Researcher: The target is a UBA domain-containing protein from Oceanospirillaceae.

Target sequence: MDHNKLSTQLKQLLKQGYSKDEIRNLIIAPRAAVEQALCELQSQHNQQQQQARILRGQADFAISLRR

Starting minibinder: MREAERIAREFVRYLKAGDLENLSTAIFNIIDEFPGDADMLEEIFRAILRRVRDPRDARALREHFRNVLRIIRRRLAA

Predicted complex (target, then binder):
């Protein structure tokens, strides 16, 4: 399974307003590949938010991550 | 009708070949091309099921398609 292709498809479904649970039920793909791609998409979002906070100039690194 | 049969033939071709990547893409394209069109989706899914010979595949696909239609119809009712 092409991981990049799957990730692009999942991004498109998320953009259309489908929830992660709905996406899990809409797509035909190995469950582990779907879960990995969804997990990576969430991690990318968290990293972008953390970078924006750092760029606002505070030396204190506030970890606001949730598992 | 004619488009549903074409889509169904292509889907079943991937299923028989074991081509999981193209099969996954095909289901995504069906949902993306007919957004919110539960009747067209049901027509396509019925055309697929008419062509599937392996009873294990038919059972798995019927269950999956039922879930897809449930999700689409729920969103239309919202």
């Amino acid at each position: 399974m092409d991981h990049n292709k799957l990730s692009t498809q999942l991004k498109q479904l998320l953009k259309q307003g489908y929830s992660k649970d709905e996406i899990r039920n809409l797509i035909i793909a190995p469950r582990a590949a779907v879960e990995q791609a969804l997990c990576e998409l969430q991690s990318q979002h968290n990293q972008q938010q953390q970078q924006a906070r750092i760029l606002r100039g505070q030396a204190d690194f506030a970890i606001s991550l949730r598992r | 009708m004619r488009e549903a049969e074409r889509i169904a033939r292509e889907f079943v071709r991937y299923l028989k070949a074991g081509d999981l990547e193209n099969l996954s893409t095909a289901i995504f394209n069906i949902i993306d091309e007919f957004p919110g069109d539960a009747d067209m989706l049901e027509e396509i899914f019925r055309a697929i099921l008419r062509r599937v010979r392996d009873p294990r595949d038919a059972r798995a696909l019927r269950e999956h398609f039922r879930n897809v239609l449930r999700i689409i119809r729920r969103r239309l009712a919202a």

All structures and changes in binding discussed here are computed predictions, and none has been checked by measurement.

The first round is E21R, in the binder's second helix. E21 forms a salt bridge with target K5 but also lies near the like charge of target D2. What does reversing its charge do?

Modeller: It is predicted to impair binding relative to the start. The variant has no reliable placement on the target, so its contacts are unknown. Arginine might suit target D2, but it would probably repel K5.

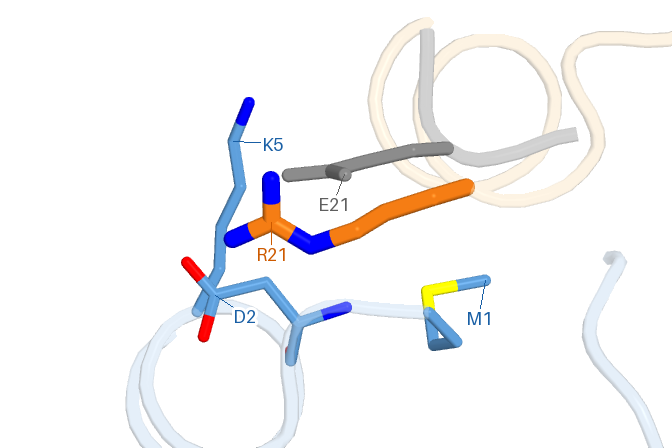
E21R is overlaid on the starting pose, with the old side chain gray, the new one orange, and target M1, D2 and K5 blue. Dashes in these pictures mark polar contacts in a single prediction; only those that persist from model to model count as bonds in the text.

Researcher: On the same helix, T25 only grazes target K5 and Q9. How does T25W fare?

Modeller: The variant is less likely to bind than the start, by the model, and no dependable complex emerges. Tryptophan may be too bulky for the space that threonine occupies.

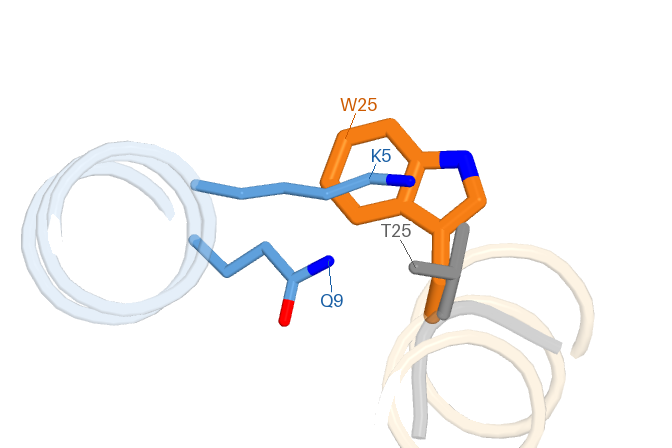
T25W is overlaid on the starting pose beside target K5 and Q9.

Researcher: L61, in the binder's fourth helix, makes marginal contact with target I28. What about L61N?

Modeller: That is predicted to diminish binding, and the pose becomes uncertain. So faint a contact hardly explains the result. Leucine may help hold the binder's helices together, a job that polar asparagine does poorly.

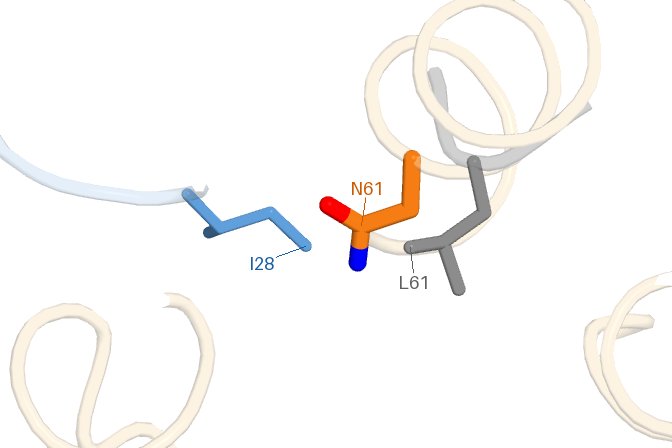
L61N is placed on the starting pose near target I28.

Researcher: Farther along that helix, I71 rests against target Y18, E22 and L26. What happens with I71E?

Modeller: It is predicted to impair binding, with no trustworthy arrangement to inspect. Glutamate would plausibly give up nonpolar packing while setting a negative charge beside target E22.

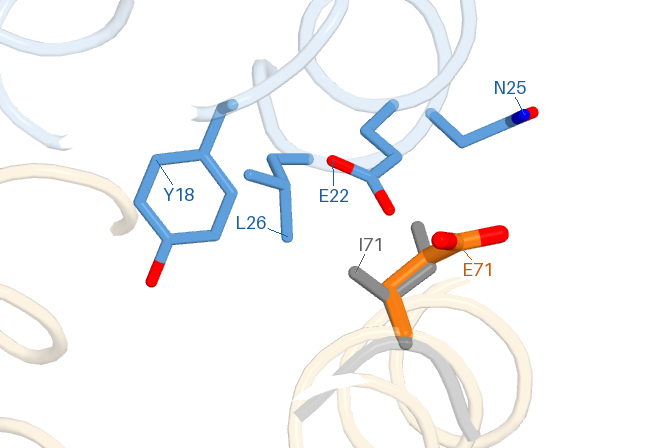
I71E is overlaid on the starting pose among target Y18, E22, N25 and L26.

Researcher: Binder F28, in the second helix, lies against target Q9, Q12 and L13. How does F28L compare?

Modeller: By the model, it is less likely to bind, and its contacts cannot be assigned with confidence. Leucine is still hydrophobic, so the size or flat shape of the ring may be what matters.

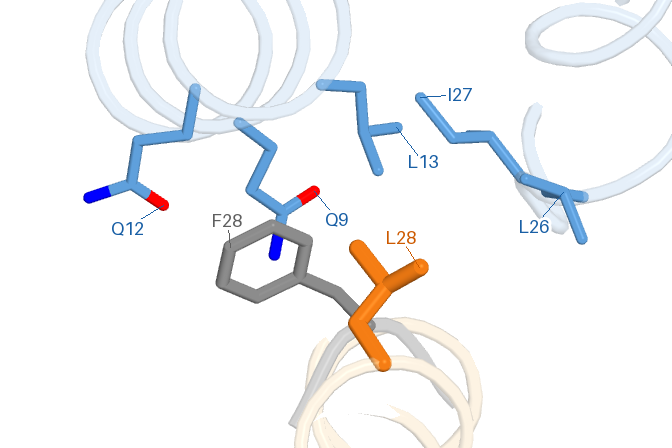
F28L is shown with target Q9, Q12, L13, L26 and I27.

Researcher: E21D shortens the binder's acidic side chain near target D2 and K5. What is the result?

Modeller: Predicted binding is about the same, so the start remains the current lead. D21 touches target M1 and lacks the salt bridge to K5. That particular bridge seems dispensable when the side chain stays acidic.

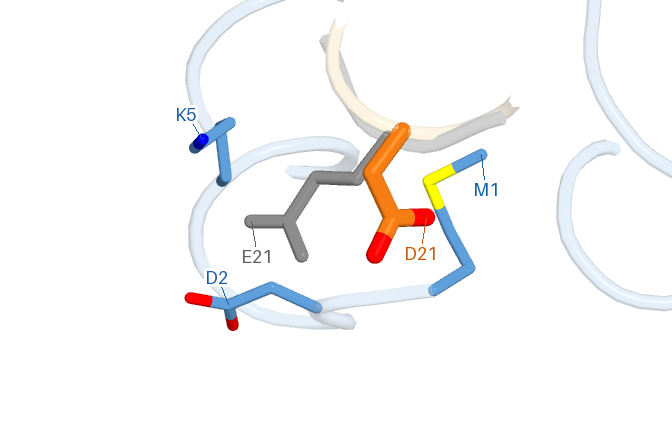
E21D appears beside target M1, D2 and K5.

Researcher: S24, also in the second helix, hydrogen-bonds to the backbone of target I28. What does S24F do?

Modeller: It is predicted to diminish binding, and the model finds no convincing way to seat the binder. Phenylalanine has no hydroxyl for that bond and probably crowds the target backbone.

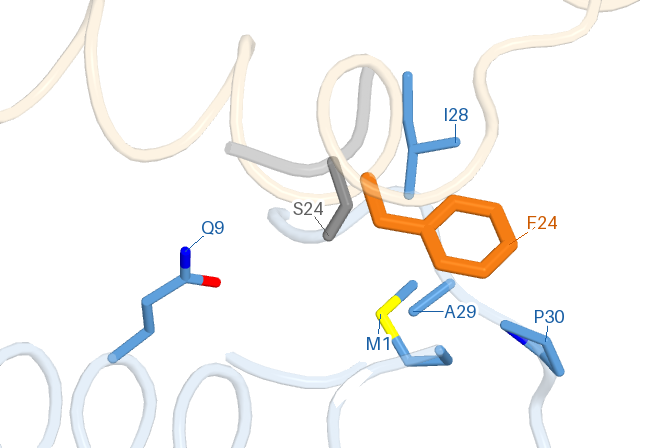
S24F is overlaid on the starting pose with target M1, Q9, I28, A29 and P30.

Researcher: E21L removes the binder's charge next to target D2 and K5 altogether. How does that go?

Modeller: This variant is less likely to bind, by the model, and its placement is unresolved. With arginine and leucine both unfavorable and aspartate tolerated, the position appears to prefer an acid, perhaps because target K5 is nearby.

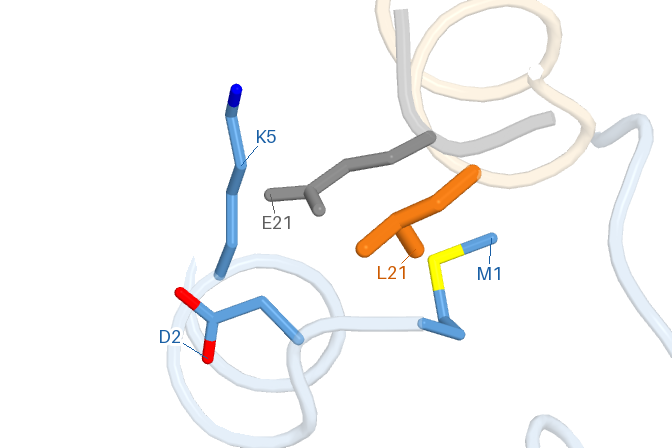
E21L is placed on the starting pose near target M1, D2 and K5.

Researcher: F28Y adds a hydroxyl to the binder ring that meets target Q9, Q12 and L13. What follows?

Modeller: Binding is predicted to stay much the same, and the substitution is not kept. Y28 contacts target Q9, L13 and I27, which suggests that either ring can cover this surface.

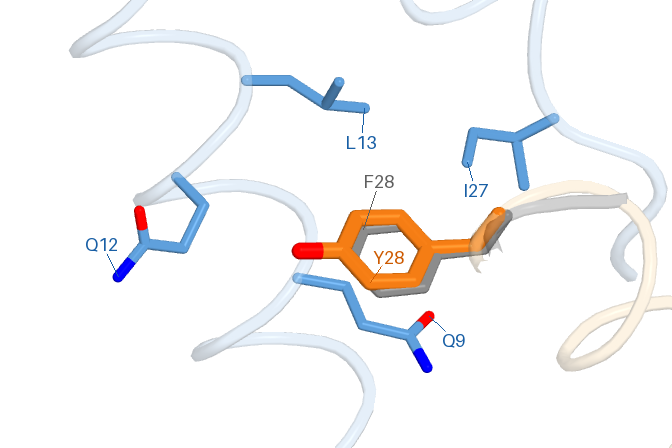
F28Y is shown with target Q9, Q12, L13 and I27, with the earlier binder overlaid on the variant's pose.

Researcher: Binder I27, in the second helix, sits against target I28. What is the effect of I27N?

Modeller: It is predicted to boost binding greatly, and this variant becomes the current lead. N27 still touches target I28 and adds a hydrogen bond to the backbone of target L26, while binder H64 loses its bond to that backbone. The likely explanation is that asparagine's amide is a better-placed partner for the backbone, something isoleucine's side chain cannot offer.

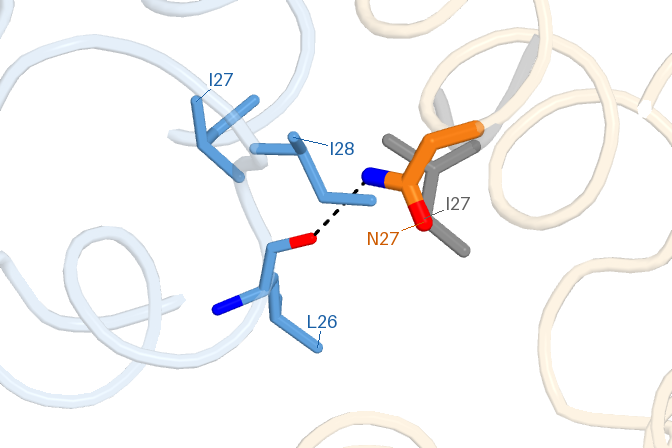
I27N appears with target L26, I27 and I28.

Researcher: On that lead, I71V trims the binder side chain touching target Y18, E22 and L26. How does it compare?

Modeller: It is about as likely to bind, by the model, so I71 stays. Valine reaches the same target residues, probably preserving the nonpolar fit. Nearby, binder N67 gains contact with target N25, and binder H64 loses a hydrogen bond to that residue's backbone.

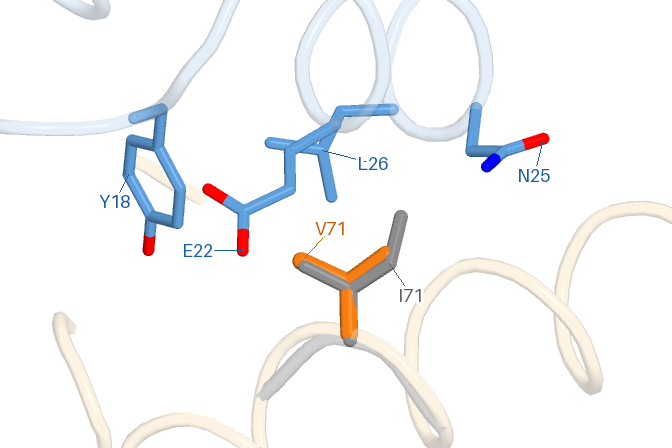
I71V is shown among target Y18, E22, N25 and L26, with the earlier binder overlaid on the variant's pose.

Researcher: D32, in the binder's second helix, hydrogen-bonds to target Q12 and Q16 in the current lead. What about D32Q?

Modeller: That is predicted to improve binding, making I27N/D32Q the current lead. Q32 bonds to the same glutamines, so the contacts alone don't explain the gain. A longer, neutral amide that both donates and accepts hydrogen bonds may fit more comfortably, or cost less to remove from water.

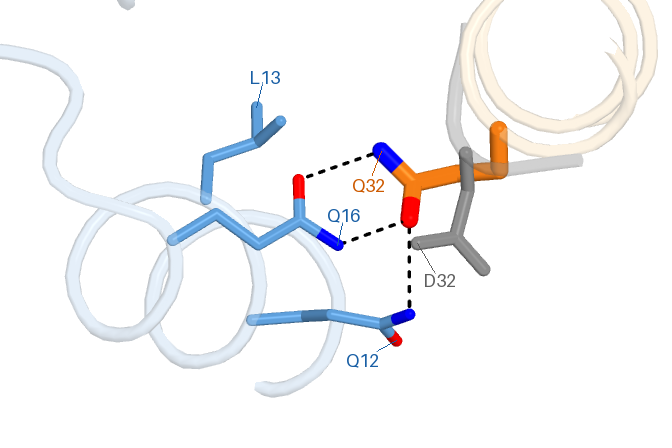
D32Q is drawn with target Q12, L13 and Q16.

Researcher: With Q32 in place, binder I71 still meets target Y18, E22 and L26. What does I71V do in this setting?

Modeller: Predicted binding is essentially unchanged, and the lead keeps isoleucine. Valine holds the same partners, binder N67 again meets target N25, and binder H64 again loses its backbone bond there. Binder R75 also gains a salt bridge with target E22, with no evident net benefit.

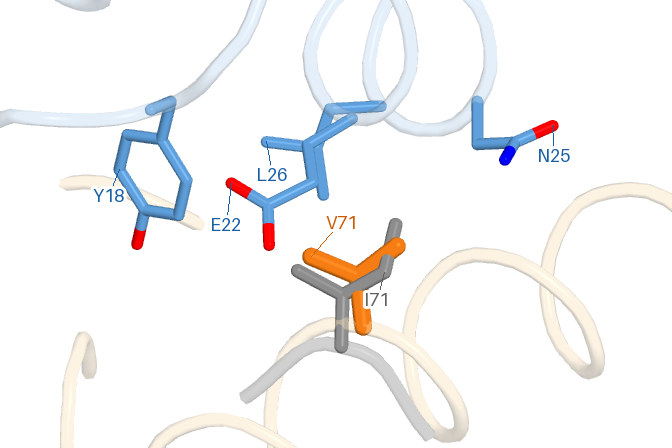
I71V appears beside target Y18, E22, N25 and L26.

Researcher: P35 lies in a binder loop and has no consistent contact with the target. How does P35A fare?

Modeller: The variant is more likely to bind, by the model, so the current lead is now I27N/D32Q/P35A. A35 only brushes target Y18, and binder R74 loses a salt bridge with target E22, so the contacts offer little explanation. Replacing rigid proline may let the loop settle more favorably.

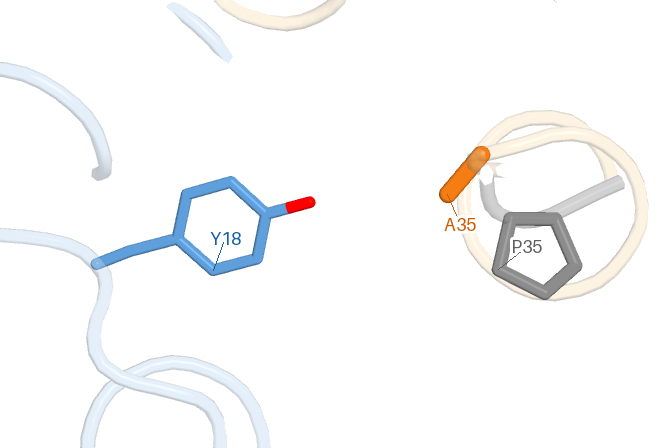
P35A is shown near target Y18.

Researcher: Binder N27 bonds to the backbone of target L26 and touches target I28. What happens with N27V?

Modeller: It is predicted to impair binding severely, and N27 stays. Valine keeps the contact with target I28 but cannot make the hydrogen bond, and binder S24 loses contact with target M1. New bonds from binder T25, H64 and R75, to target K5 and the backbones of L26 and G17 respectively, do not compensate. Both valine and isoleucine fall far behind asparagine, which points to the amide's backbone bond as the important feature.

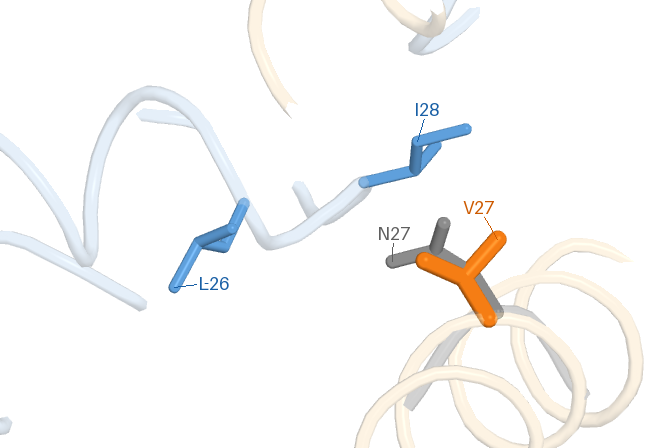
N27V is shown with target L26 and I28, with the earlier binder overlaid on the variant's pose.

Researcher: F28A replaces the binder ring lying on target Q9, Q12 and L13 with a methyl group. What is the prediction?

Modeller: It is predicted to diminish binding relative to the current lead. A28 reaches only target Q9. Binder S24 gains a hydrogen bond to target Q9, and binder R75 one to the backbone of target G17, but the lost packing against Q12 and L13 probably outweighs them.

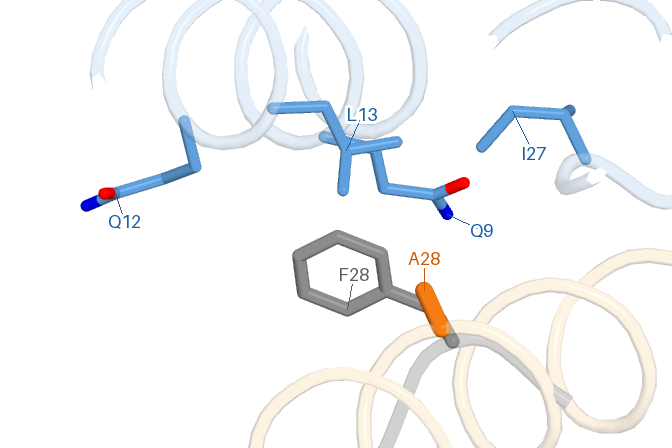
F28A is drawn with target Q9, Q12, L13 and I27.

Researcher: And F28H, which puts a polar ring where phenylalanine meets target Q9, Q12 and L13?

Modeller: By the model, it is about equally likely to bind, so F28 remains. H28 lies against target Q9 and L13 and hydrogen-bonds to Q12, while binder S24 gains a bond to target Q9. Taken with the leucine and alanine results, this suggests that a flat ring matters more than hydrophobicity alone.

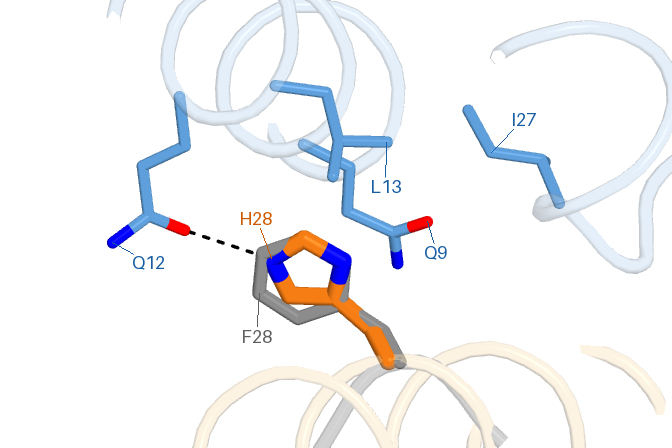
F28H appears among target Q9, Q12, L13 and I27.

Researcher: I71R brings a positive charge to the binder position packed against target Y18, E22 and L26. How does it do?

Modeller: It is far less likely to bind, by the model, and is not carried forward. R71 touches target E22 and forms a salt bridge with it, but no longer contacts Y18 or L26. Binder I72 also loses target Y18. The charge pair seems a poor exchange for that nonpolar packing.

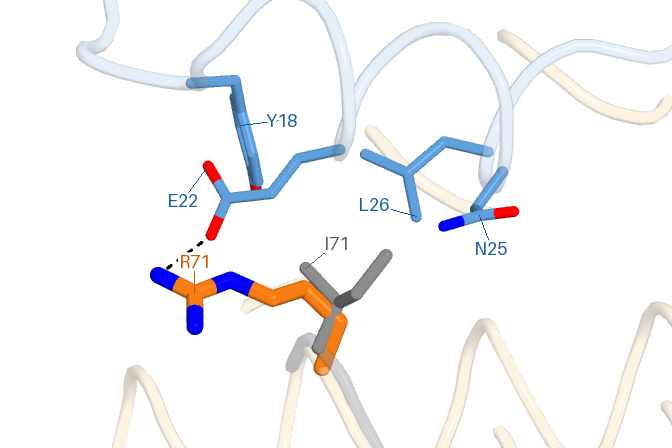
I71R is shown with target Y18, E22, N25 and L26.

Researcher: In the current lead, F28 still rests on target Q9, Q12 and L13. What does F28Y do here?

Modeller: It is predicted to leave binding about where it is, so phenylalanine is retained. Y28 contacts target Q9 and L13, as do the other tolerated rings, and its hydroxyl seems to add little.

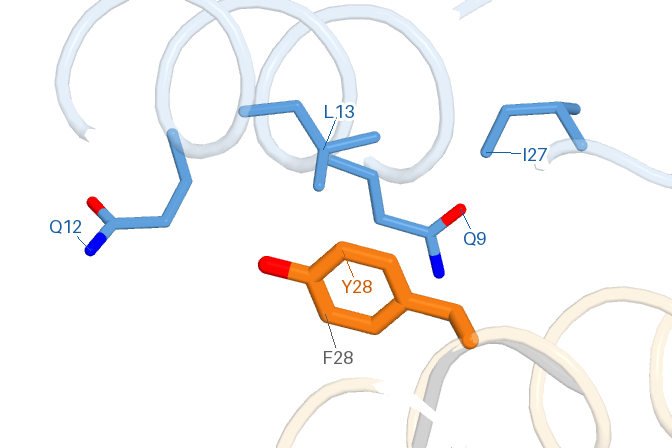
F28Y is drawn with target Q9, Q12, L13 and I27, with the earlier binder overlaid on the variant's pose.

Researcher: Which design is best overall?

Modeller: I27N/D32Q/P35A, which is far more likely to bind than the start, by the model, and has a confidently predicted interface.

Its sequence: MREAERIAREFVRYLKAGDLENLSTANFNIIQEFAGDADMLEEIFRAILRRVRDPRDARALREHFRNVLRIIRRRLAA

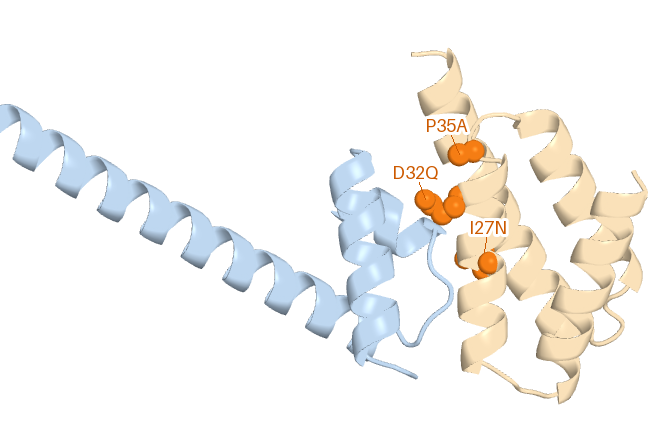
The whole final complex is shown with the target pale blue, the binder pale orange, and the I27N/D32Q/P35A side chains as orange spheres.

Researcher: What does this target want from a binder?

Modeller: The predictions favor a binder whose second and fourth helices combine hydrogen bonds to the target's backbone with nonpolar packing. In the best design, binder S24, N27 and H64 bond to the backbones of target I28, L26 and N25 respectively. Asparagine is strongly preferred over isoleucine or valine at binder position 27, and small, polar serine is preferred over phenylalanine at 24.

For packing, they favor an aromatic ring at binder position 28 against target Q9 and L13, whether phenylalanine, tyrosine or histidine. At 71 they favor isoleucine or valine against target Y18 and L26. Binder L20, I31, V68, I72 and R75 add further contacts, though no substitution tests them. Elsewhere on the binder, the preferences are an acid at 21, glutamine over aspartate at 32, facing target Q16, and alanine over proline at loop position 35.

The predictions argue against either charge at binder position 71, arginine or leucine at 21, bulky rings at 24 and 25, leucine or alanine at 28, and asparagine at 61. Added hydrogen bonds or salt bridges are not predicted to make up for losing the backbone bond at 27 or the packing at 28 and 71.